# Designing a minibinder against a butterfly Reelin domain protein

How do you grip a surface that mixes greasy side chains, polar groups and stretches of backbone? Hydrophobic groups need close-fitting cover, while any polar group that gets buried needs a partner to replace the water it loses. That is the problem posed by this site on a Reelin domain-containing protein from Pieris macdunnoughi.

Target sequence: MISRLVVLFLLYWRHRTQPLSTIPYRFVASSAMYRPGMRITVSIEGVDTFKGFFIQARSVETNDWIGAWEKTPNTTVHPECSSVTHADPRDKSRATLVWRSPQHTHGRVYFTGTILKNYGTFWSNLIADAPQDPADLQIIG

Starting binder: LSKEMRESMEAAKEALGPEAEVLAVFYDPEEDIWYFIVQFPGEEAEMARVKEEGDIDYVMMGP

A model of the two together, with the target as the first chain:
Amino acid sequence: MISRLVVLFLLYWRHRTQPLSTIPYRFVASSAMYRPGMRITVSIEGVDTFKGFFIQARSVETNDWIGAWEKTPNTTVHPECSSVTHADPRDKSRATLVWRSPQHTHGRVYFTGTILKNYGTFWSNLIADAPQDPADLQIIG
Amino acid sequence: LSKEMRESMEAAKEALGPEAEVLAVFYDPEEDIWYFIVQFPGEEAEMARVKEEGDIDYVMMGP
């Protein structure tokens, strides 16, 4: 049996994240606060298409990965880092993702990630916008 | 896929160094290429590609 030789060549091509101001998508979450076992919807929509996304959920308080994504036929979930990605790299005009909060905690969550329009064109370090809800600001506790 | 993704992430981290953070991983089945979005401290996020060809893995940042 011939051992495989794995050689990694690092080639840097100056494909950098696009300026946030150029993003052609809406990246939104239905809430930034969670109760135990709560579902939050996270969506990506726009007039442009995108080929993929990689979204994580993190606690505002600890910055740890939290919660889990509900699996759908159109997504792949990575529970080890509370992440969800597309299952199919074909062009999409929208994605709707459902996140479930931890069973025993409450707090604030933010959804961060990358949207890939195509090779070389992507927006990273995004944070989903959440709607203002004054009543939800007083539920913690 | 989960195991292949984990192995590809580890190879990318070794090639890029321990200070690089992997922000996203994508796979293109038509090209059989892994795309990584990576970020070094104080830098903007950048795209890297990893392609296995024969006994050699390539990490490529362009076409």
């Amino acid at each position: 049996m011939i051992s495989r030789l794995v050689v990694l060549f690092l080639l840097y091509w100056r494909h950098r994240t696009q300026p946030l101001s150029t993003i052609p998508y809406r990246f939104v979450a239905s809430s930034a606060m969670y109760r135990p076992g709560m579902r939050i919807t996270v969506s990506i929509e726009g007039v442009d298409t995108f080929k993929g996304f990689f979204i994580q959920a993190r606690s505002v308080e600890t910055n740890d990965w939290i919660g889990a994504w509900e699996k759908t036929p159109n997504t792949t979930v990575h529970p080890e880092c509370s992440s969800v990605t597309h299952a199919d790299p074909r062009d999409k005009s929208r994605a709707t993702l459902v996140w479930r909060s931890p069973q025993h905690t409450h707090g604030r969550v933010y959804f961060t990630g990358t949207i890939l329009k195509n090779y070389g064109t992507f927006w990273s370090n995004l944070i989903a916008d959440a709607p203002q809800d004054p009543a939800d600001l007083q539920i913690i506790g | 896929l989960s195991k292949e993704m984990r192995e590809s992430m580890e190879a990318a981290k070794e090639a890029l160094g321990p200070e690089a953070e992997v922000l996203a991983v994508f796979y293109d089945p038509e090209e059989d290429i892994w795309y990584f979005i990576v970020q070094f401290p104080g830098e903007e996020a950048e795209m890297a590609r990893v392609k296995e060809e024969g006994d050699i893995d390539y990490v490529m940042m362009g076409p």

Nothing here is measured in a lab: all structures and binding effects are computational predictions. The binder has 63 residues, with a helix and four strands at the interface. Each trial edits the best design so far, called the template, and is compared with it.

1. Q: Following D55M and I56W, how does the binder compare with the template? A: It is predicted to bind worse. Binder Asp55, in a loop, has no steady target contact, while Ile56 on strand 4 rests against target Val7. The variant has no reliable pose. Tryptophan may be too bulky here, but the loss could come from either edit.

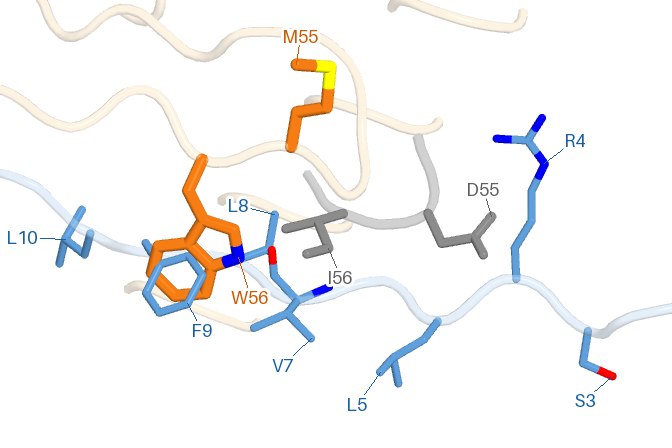
I56W and D55M overlaid on the earlier pose near target Leu5 and Val7, with old side chains gray, new ones orange and target residues blue. In every panel, a dashed line is a polar contact in that particular model; a bond that most other predictions lack is treated as absent in the text.

2. Q: Would you expect F26K to loosen the binder's hold? A: Yes, the predicted hold loosens. Binder Phe26 on strand 1 nestles against target Phe53, Phe54, His86, Thr114 and Leu116. With lysine, no convincing pose emerges, probably because a flexible, charged chain is a poor substitute for a ring on this largely hydrophobic patch.

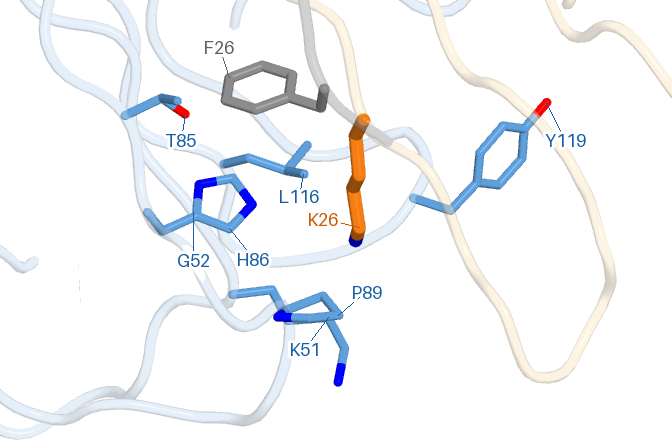
F26K overlaid on the earlier pose, near target His86 and Leu116.

3. Q: Are Y27F and I37M worth making? A: Probably not; binding is predicted to fall. Binder Tyr27 on strand 1 has no lasting target contact, and Ile37 on strand 2 leans on target Phe122. The variant's placement is uncertain. Methionine may fit that ring less snugly than branched isoleucine, though the lost tyrosine hydroxyl could also matter.

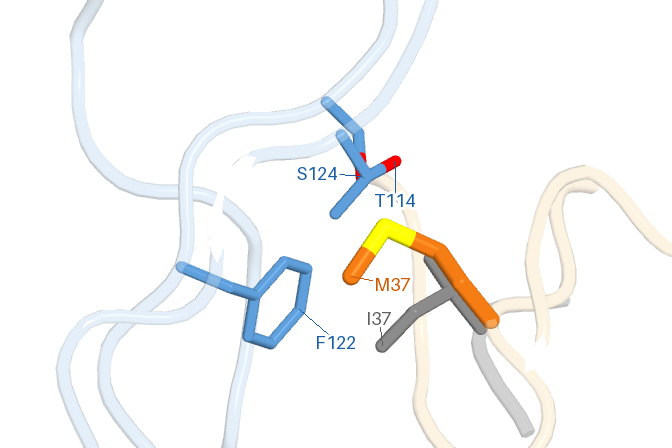
I37M overlaid on the earlier pose, with target Thr114, Phe122 and Ser124.

4. Q: Would you keep the M5F and L23Y variant or drop it? A: Drop it; predicted binding suffers. Binder Met5 in the helix lies against target His78, and Leu23 on strand 1 grazes target Phe54, Ser124 and Asn125. Both become rigid rings that may be hard to accommodate, but there is no dependable pose to show a clash.

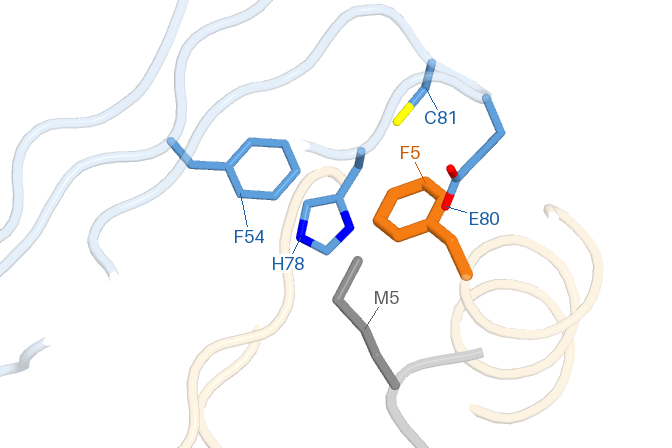
M5F overlaid on the earlier pose, with target Phe54, His78 and Glu80.

5. Q: How do L23F, R49K and D57E alter the interaction? A: The predicted interaction is diminished. All three strand positions make only light contact: binder Leu23 near target Phe54, Arg49 with target Tyr119, and Asp57 with target Val7 and Leu8. The variant cannot be placed with confidence, and these faint contacts do not explain why.

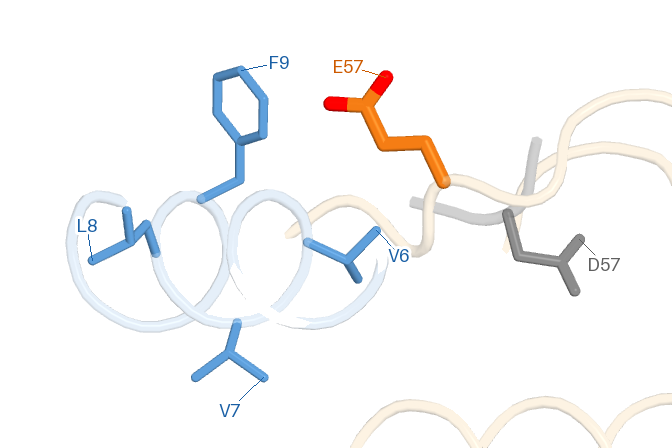
D57E with target Val6, Val7, Leu8 and Phe9.

6. Q: After I37T and A45E, how does binding compare with the template? A: It is predicted to be worse, with no trustworthy pose. Threonine offers target Phe122 less hydrophobic surface than binder Ile37 does. Binder Ala45 sits in a loop against target Thr17, sharing a backbone hydrogen bond, and glutamate adds bulk and charge there. Either change could be responsible.

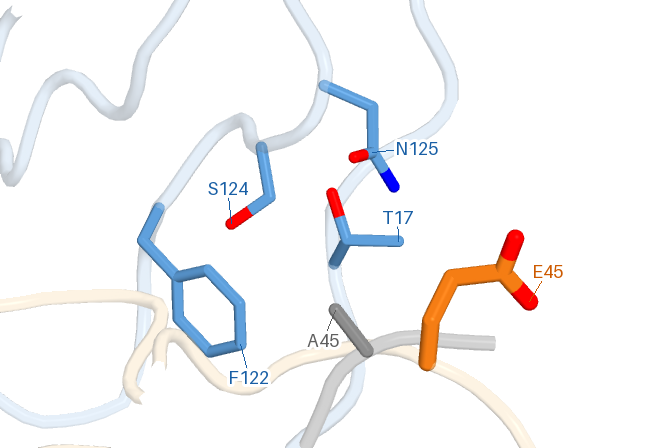
A45E overlaid on the earlier pose, near target Thr17 and Asn125.

7. Q: Would you expect D28N and M60E to loosen the hold? A: No, they are predicted to tighten it. On the binder's strand 1, Asp28 has no steady contact, whereas Asn28 settles against target Tyr119. A neutral amide is plausibly easier to place by a ring than a carboxylate. Glu60 on strand 4 only brushes target Trp13, as methionine does, and binder Met47 loses contact with target Gly120. Neither edit is tested alone, and both enter the template.

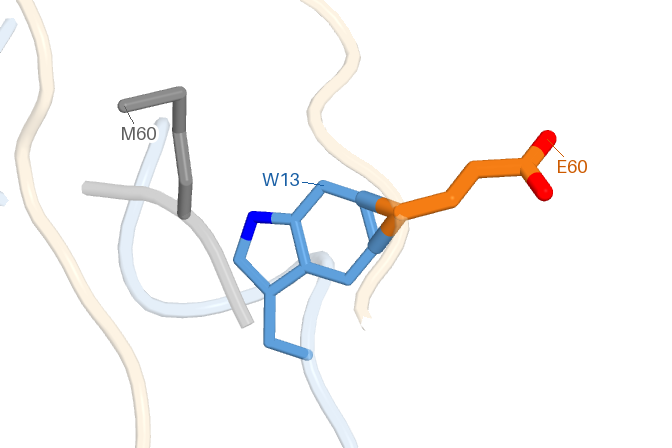
M60E beside target Trp13, with the old binder overlaid on the new pose.

8. Q: Is L16S worth making? A: Probably not; a large fall in binding is predicted. Binder Leu16 in the helix has no steady target contact in this template, yet serine leaves the complex without a reliable pose. The contacts do not explain this. The leucine may help hold the helix against the binder's own sheet.

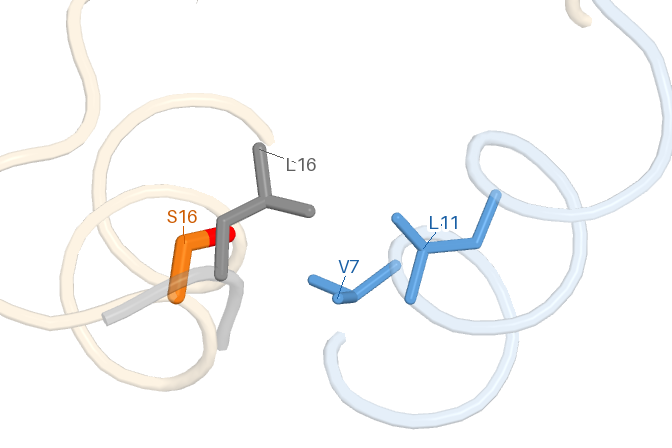
L16S with target Val7 and Leu11.

9. Q: Would you keep D57S or drop it? A: Keep it; predicted binding improves. Binder Asp57 on strand 4 lies against target Phe9. With serine the pose shifts, and this position touches target Val6 and forms backbone hydrogen bonds with target Leu5 and Val7. Binder Asp55 also pairs with the Leu5 backbone, Glu14 reaches target Val6 and Glu46 meets target Arg16, while Ser2 loses its hydrogen bond to target His78. Removing a charge beside this greasy target strand may ease the pairing. Ser57 joins the template.

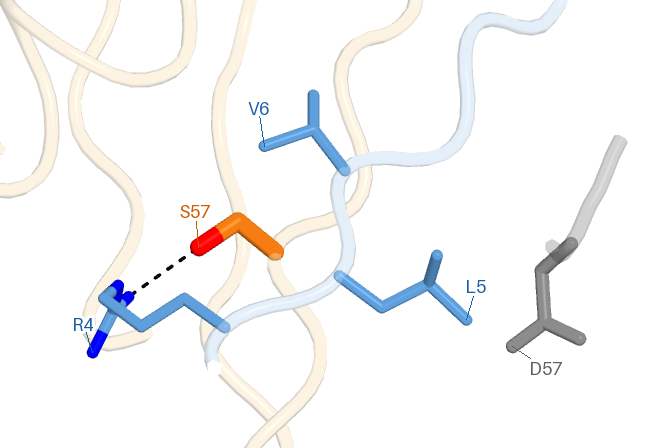
D57S with target Arg4, Leu5 and Val6, the old binder overlaid on the new pose.

10. Q: How do P29N and Q39D alter the interaction? A: The predicted interaction is greatly diminished, and no clear pose remains. Binder Pro29, in a loop, rests on target Pro89, while Gln39 on strand 2 hydrogen-bonds to target Asn125. Asparagine gives up proline's rigidity, and aspartate may be too short to reach Asn125. Their effects cannot be separated.

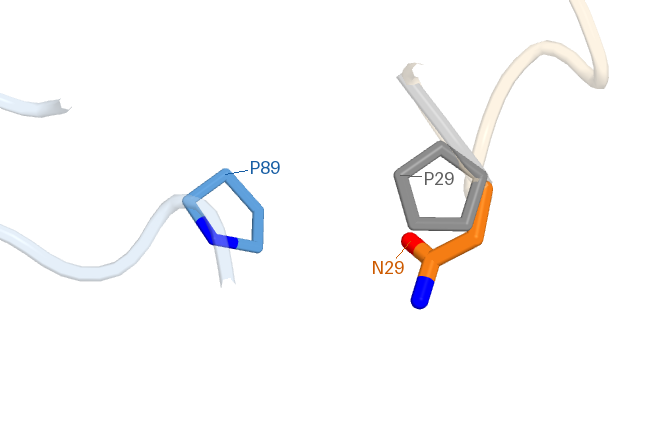
P29N beside target Pro89.

11. Q: Following L1M and I56V, how does the binder compare with the template? A: It is predicted to bind better. At the binder's N-terminus, Met1 skims target His78 and Glu80, where leucine has no steady contact. Val56 on strand 4 keeps isoleucine's contact with target Leu5 and its strand-friendly branching. These small differences do not clearly explain the gain. Both edits are carried forward.

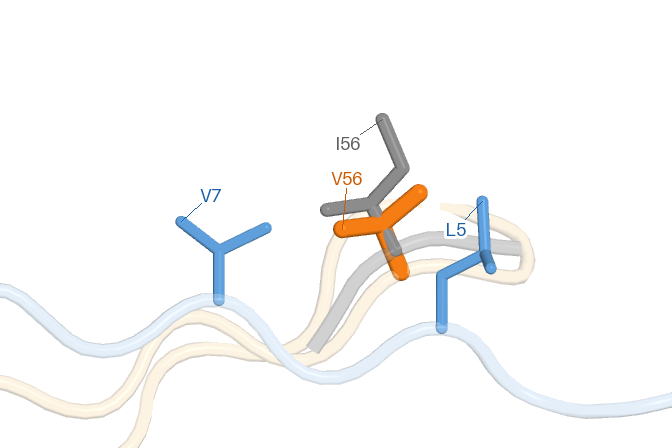
I56V with target Leu5 and Val7.

12. Q: Would you expect E52R and M61V to loosen the hold? A: Yes, it is predicted to loosen. Reversing the charge of binder Glu52 on strand 3 removes its salt bridge with target Arg4. On strand 4, binder Met61 lies against target Leu10 and Arg14 and makes backbone hydrogen bonds with target Phe9 and Leu11. The shorter valine merely grazes that stretch. The binder's helix also loses contacts with target Val6 and Leu8, and its Glu46 loses a salt bridge to target Arg14, though its Met47 gains contact with target His15. Both edits plausibly contribute.

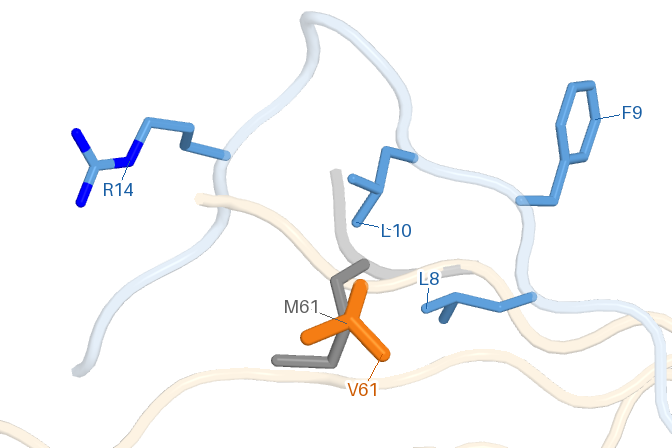
M61V with target Leu8, Phe9, Leu10 and Arg14.

13. Q: Are V25I and E60A worth making? A: Probably not; binding is predicted to drop sharply. Binder position 25 on strand 1 touches target Phe54 lightly with either residue. Binder Glu60 now lies against target Phe9, a contact alanine lacks, perhaps for want of reach. The binder also loses helix contacts with target Val6 and a hydrogen bond from its Tyr27 backbone to target Tyr119. Neither edit can be singled out.

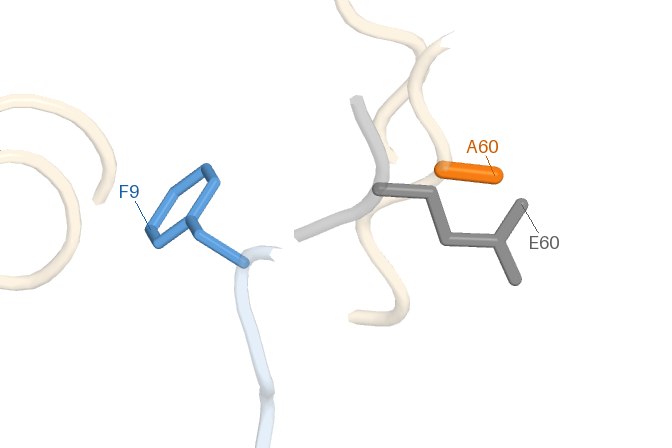
E60A beside target Phe9.

14. Q: Would you keep the M1H and A24L variant? A: Drop it; predicted binding suffers badly, and the pose becomes uncertain. Binder Met1 only skims target His78 and Glu80, but Ala24 on strand 1 sits against target Phe54 and Thr114. A space that suits a methyl group may have no room for leucine, although the histidine cannot be ruled out.

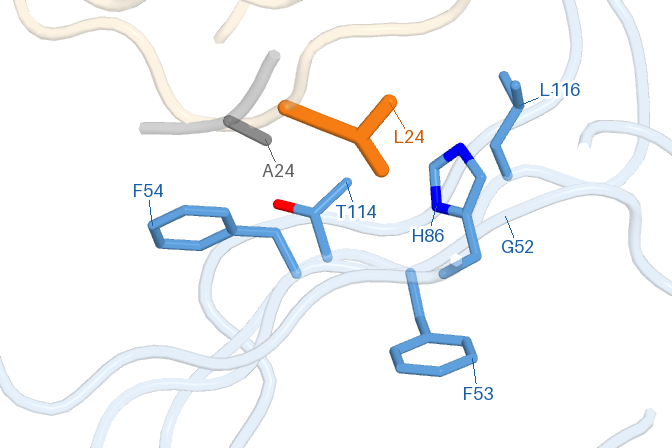
A24L with target Phe53, Phe54, Thr114 and Leu116.

15. Q: How do E44D and E52G alter the interaction? A: The predicted interaction is diminished. In a binder loop, Glu44 brushes target Arg16 and Thr17, and Asp44 sits more firmly against Thr17. Gly52, however, gives up the salt bridge to target Arg4 and may make strand 3 floppier. That seems the likelier cause, since this bridge also disappears in trial 12.

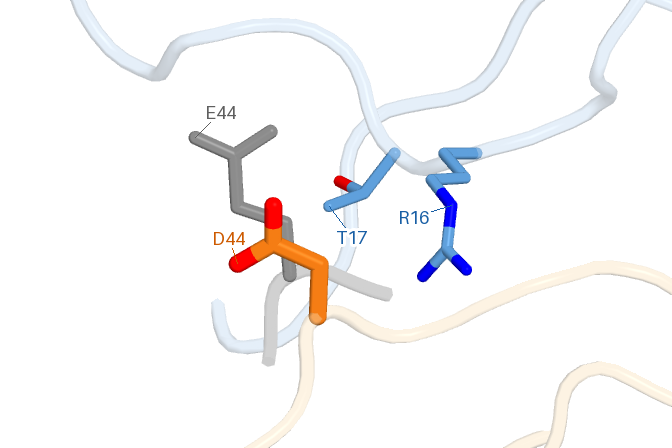
E44D with target Arg16 and Thr17.

16. Q: After M47W, D55I and G62R, how does binding compare with the template? A: It is predicted to be far worse, with no credible pose. Binder Met47 on strand 3 lies against target Tyr119 and Phe122 and pairs with the backbone of target His15. In the binder's loops, Asp55 pairs with the backbone of target Leu5, and Gly62 passes lightly by target Leu11 and Trp13. Each edit adds bulk, so crowding is plausible at any of them.

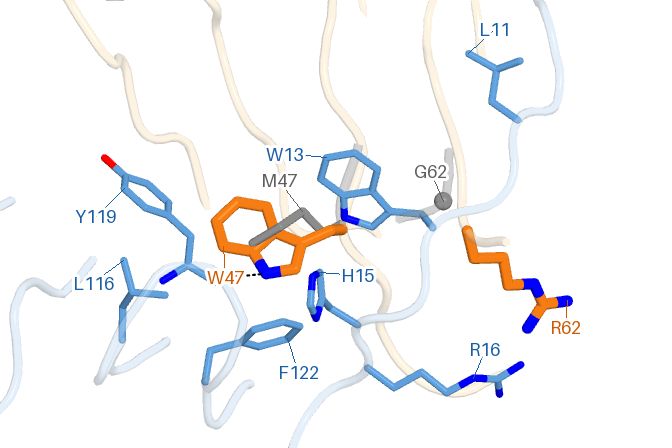
M47W and G62R with target Trp13, His15, Tyr119 and Phe122.

17. Q: Would you expect A12L, A48V and S57Y to loosen the hold? A: No, they are predicted to tighten it. Binder Tyr57 keeps serine's backbone bonds to target Leu5 and Val7, and trades a hydrogen bond with target Arg4 for packing against Arg4 and Val6. Binder Glu10 and Glu43 gain salt bridges to target Arg4 and Arg16, respectively. Binder positions 12 (helix) and 48 (strand 3) have no steady target contact before or after, but leucine and valine may firm up the fold, so tyrosine cannot take sole credit. All three enter the template.

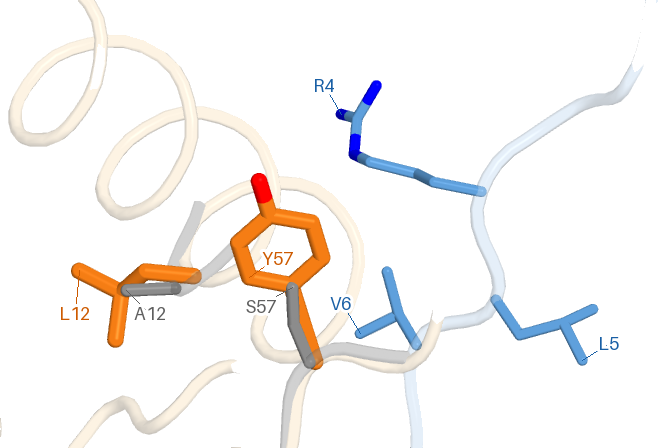
S57Y and A12L with target Arg4, Leu5 and Val6.

18. Q: Are Y57L and M61L worth making? A: Probably not; a steep fall in binding is predicted. Binder Leu57 keeps the backbone bonds and the contact with target Val6, but no longer covers target Arg4. Binder Leu61 holds on to target Phe9 and Leu10, yet loses methionine's contacts with target Leu8 and Arg14 and the backbone bond to target Leu11. The salt bridges to Arg4 switch from binder Glu10 and Glu14 to Glu7 and Glu52. Leucine seems to lack both the ring's flat face and methionine's reach, though neither edit is isolated.

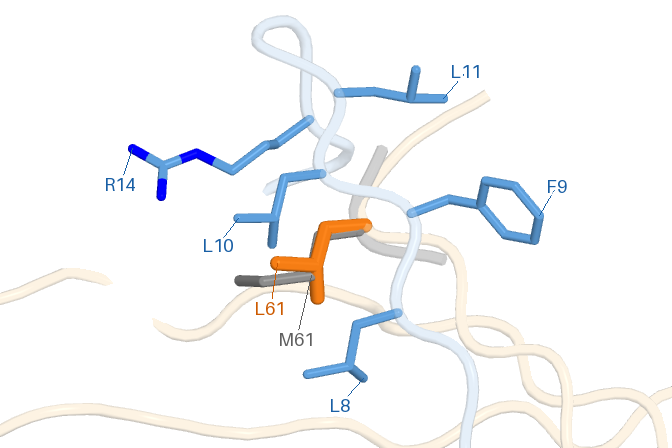
M61L with target Leu8, Phe9, Leu10, Leu11 and Arg14.

The best design overall comes from trial 17. It carries L1M, A12L, D28N, A48V, I56V, D57Y and M60E relative to the start, and is predicted to bind far better, with a confidently modelled interface.

Final binder: MSKEMRESMEALKEALGPEAEVLAVFYNPEEDIWYFIVQFPGEEAEMVRVKEEGDVYYVEMGP

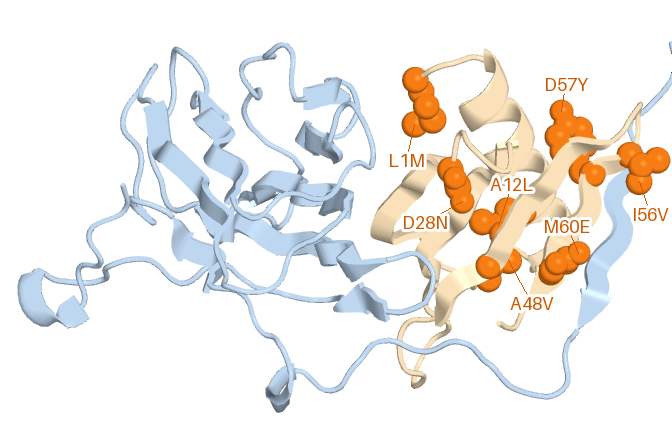
The final complex, with the target pale blue, the binder pale orange and side chains that differ from the start shown as orange spheres.

So what does this target want? The predictions favor a binder strand that pairs with the target's backbone from Leu5 to Leu11, through binder positions 55, 57, 59 and 61. Along it, they favor valine at 56, an uncharged residue at 57 (tyrosine in the best design), a side chain long enough to reach target Phe9 at 60, and flexible methionine at 61.

On the binder's sheet, they favor aromatic Phe26 against the target patch around Phe54, small Ala24 beside it, Ile37 and Met47 on target Phe122, and neutral Asn28 by target Tyr119. Binder Pro29 and Gln39 add contacts with target Pro89 and Asn125. Binder glutamates suit the target's arginines: 10 and 14 for Arg4, 46 for Arg14 and 43 for Arg16.

The predictions argue against a charge at binder position 26, serine in place of Leu16, removing Glu52, and extra bulk at 24 or 47. The first two warnings come from single edits, while the others are inferred from edits made together.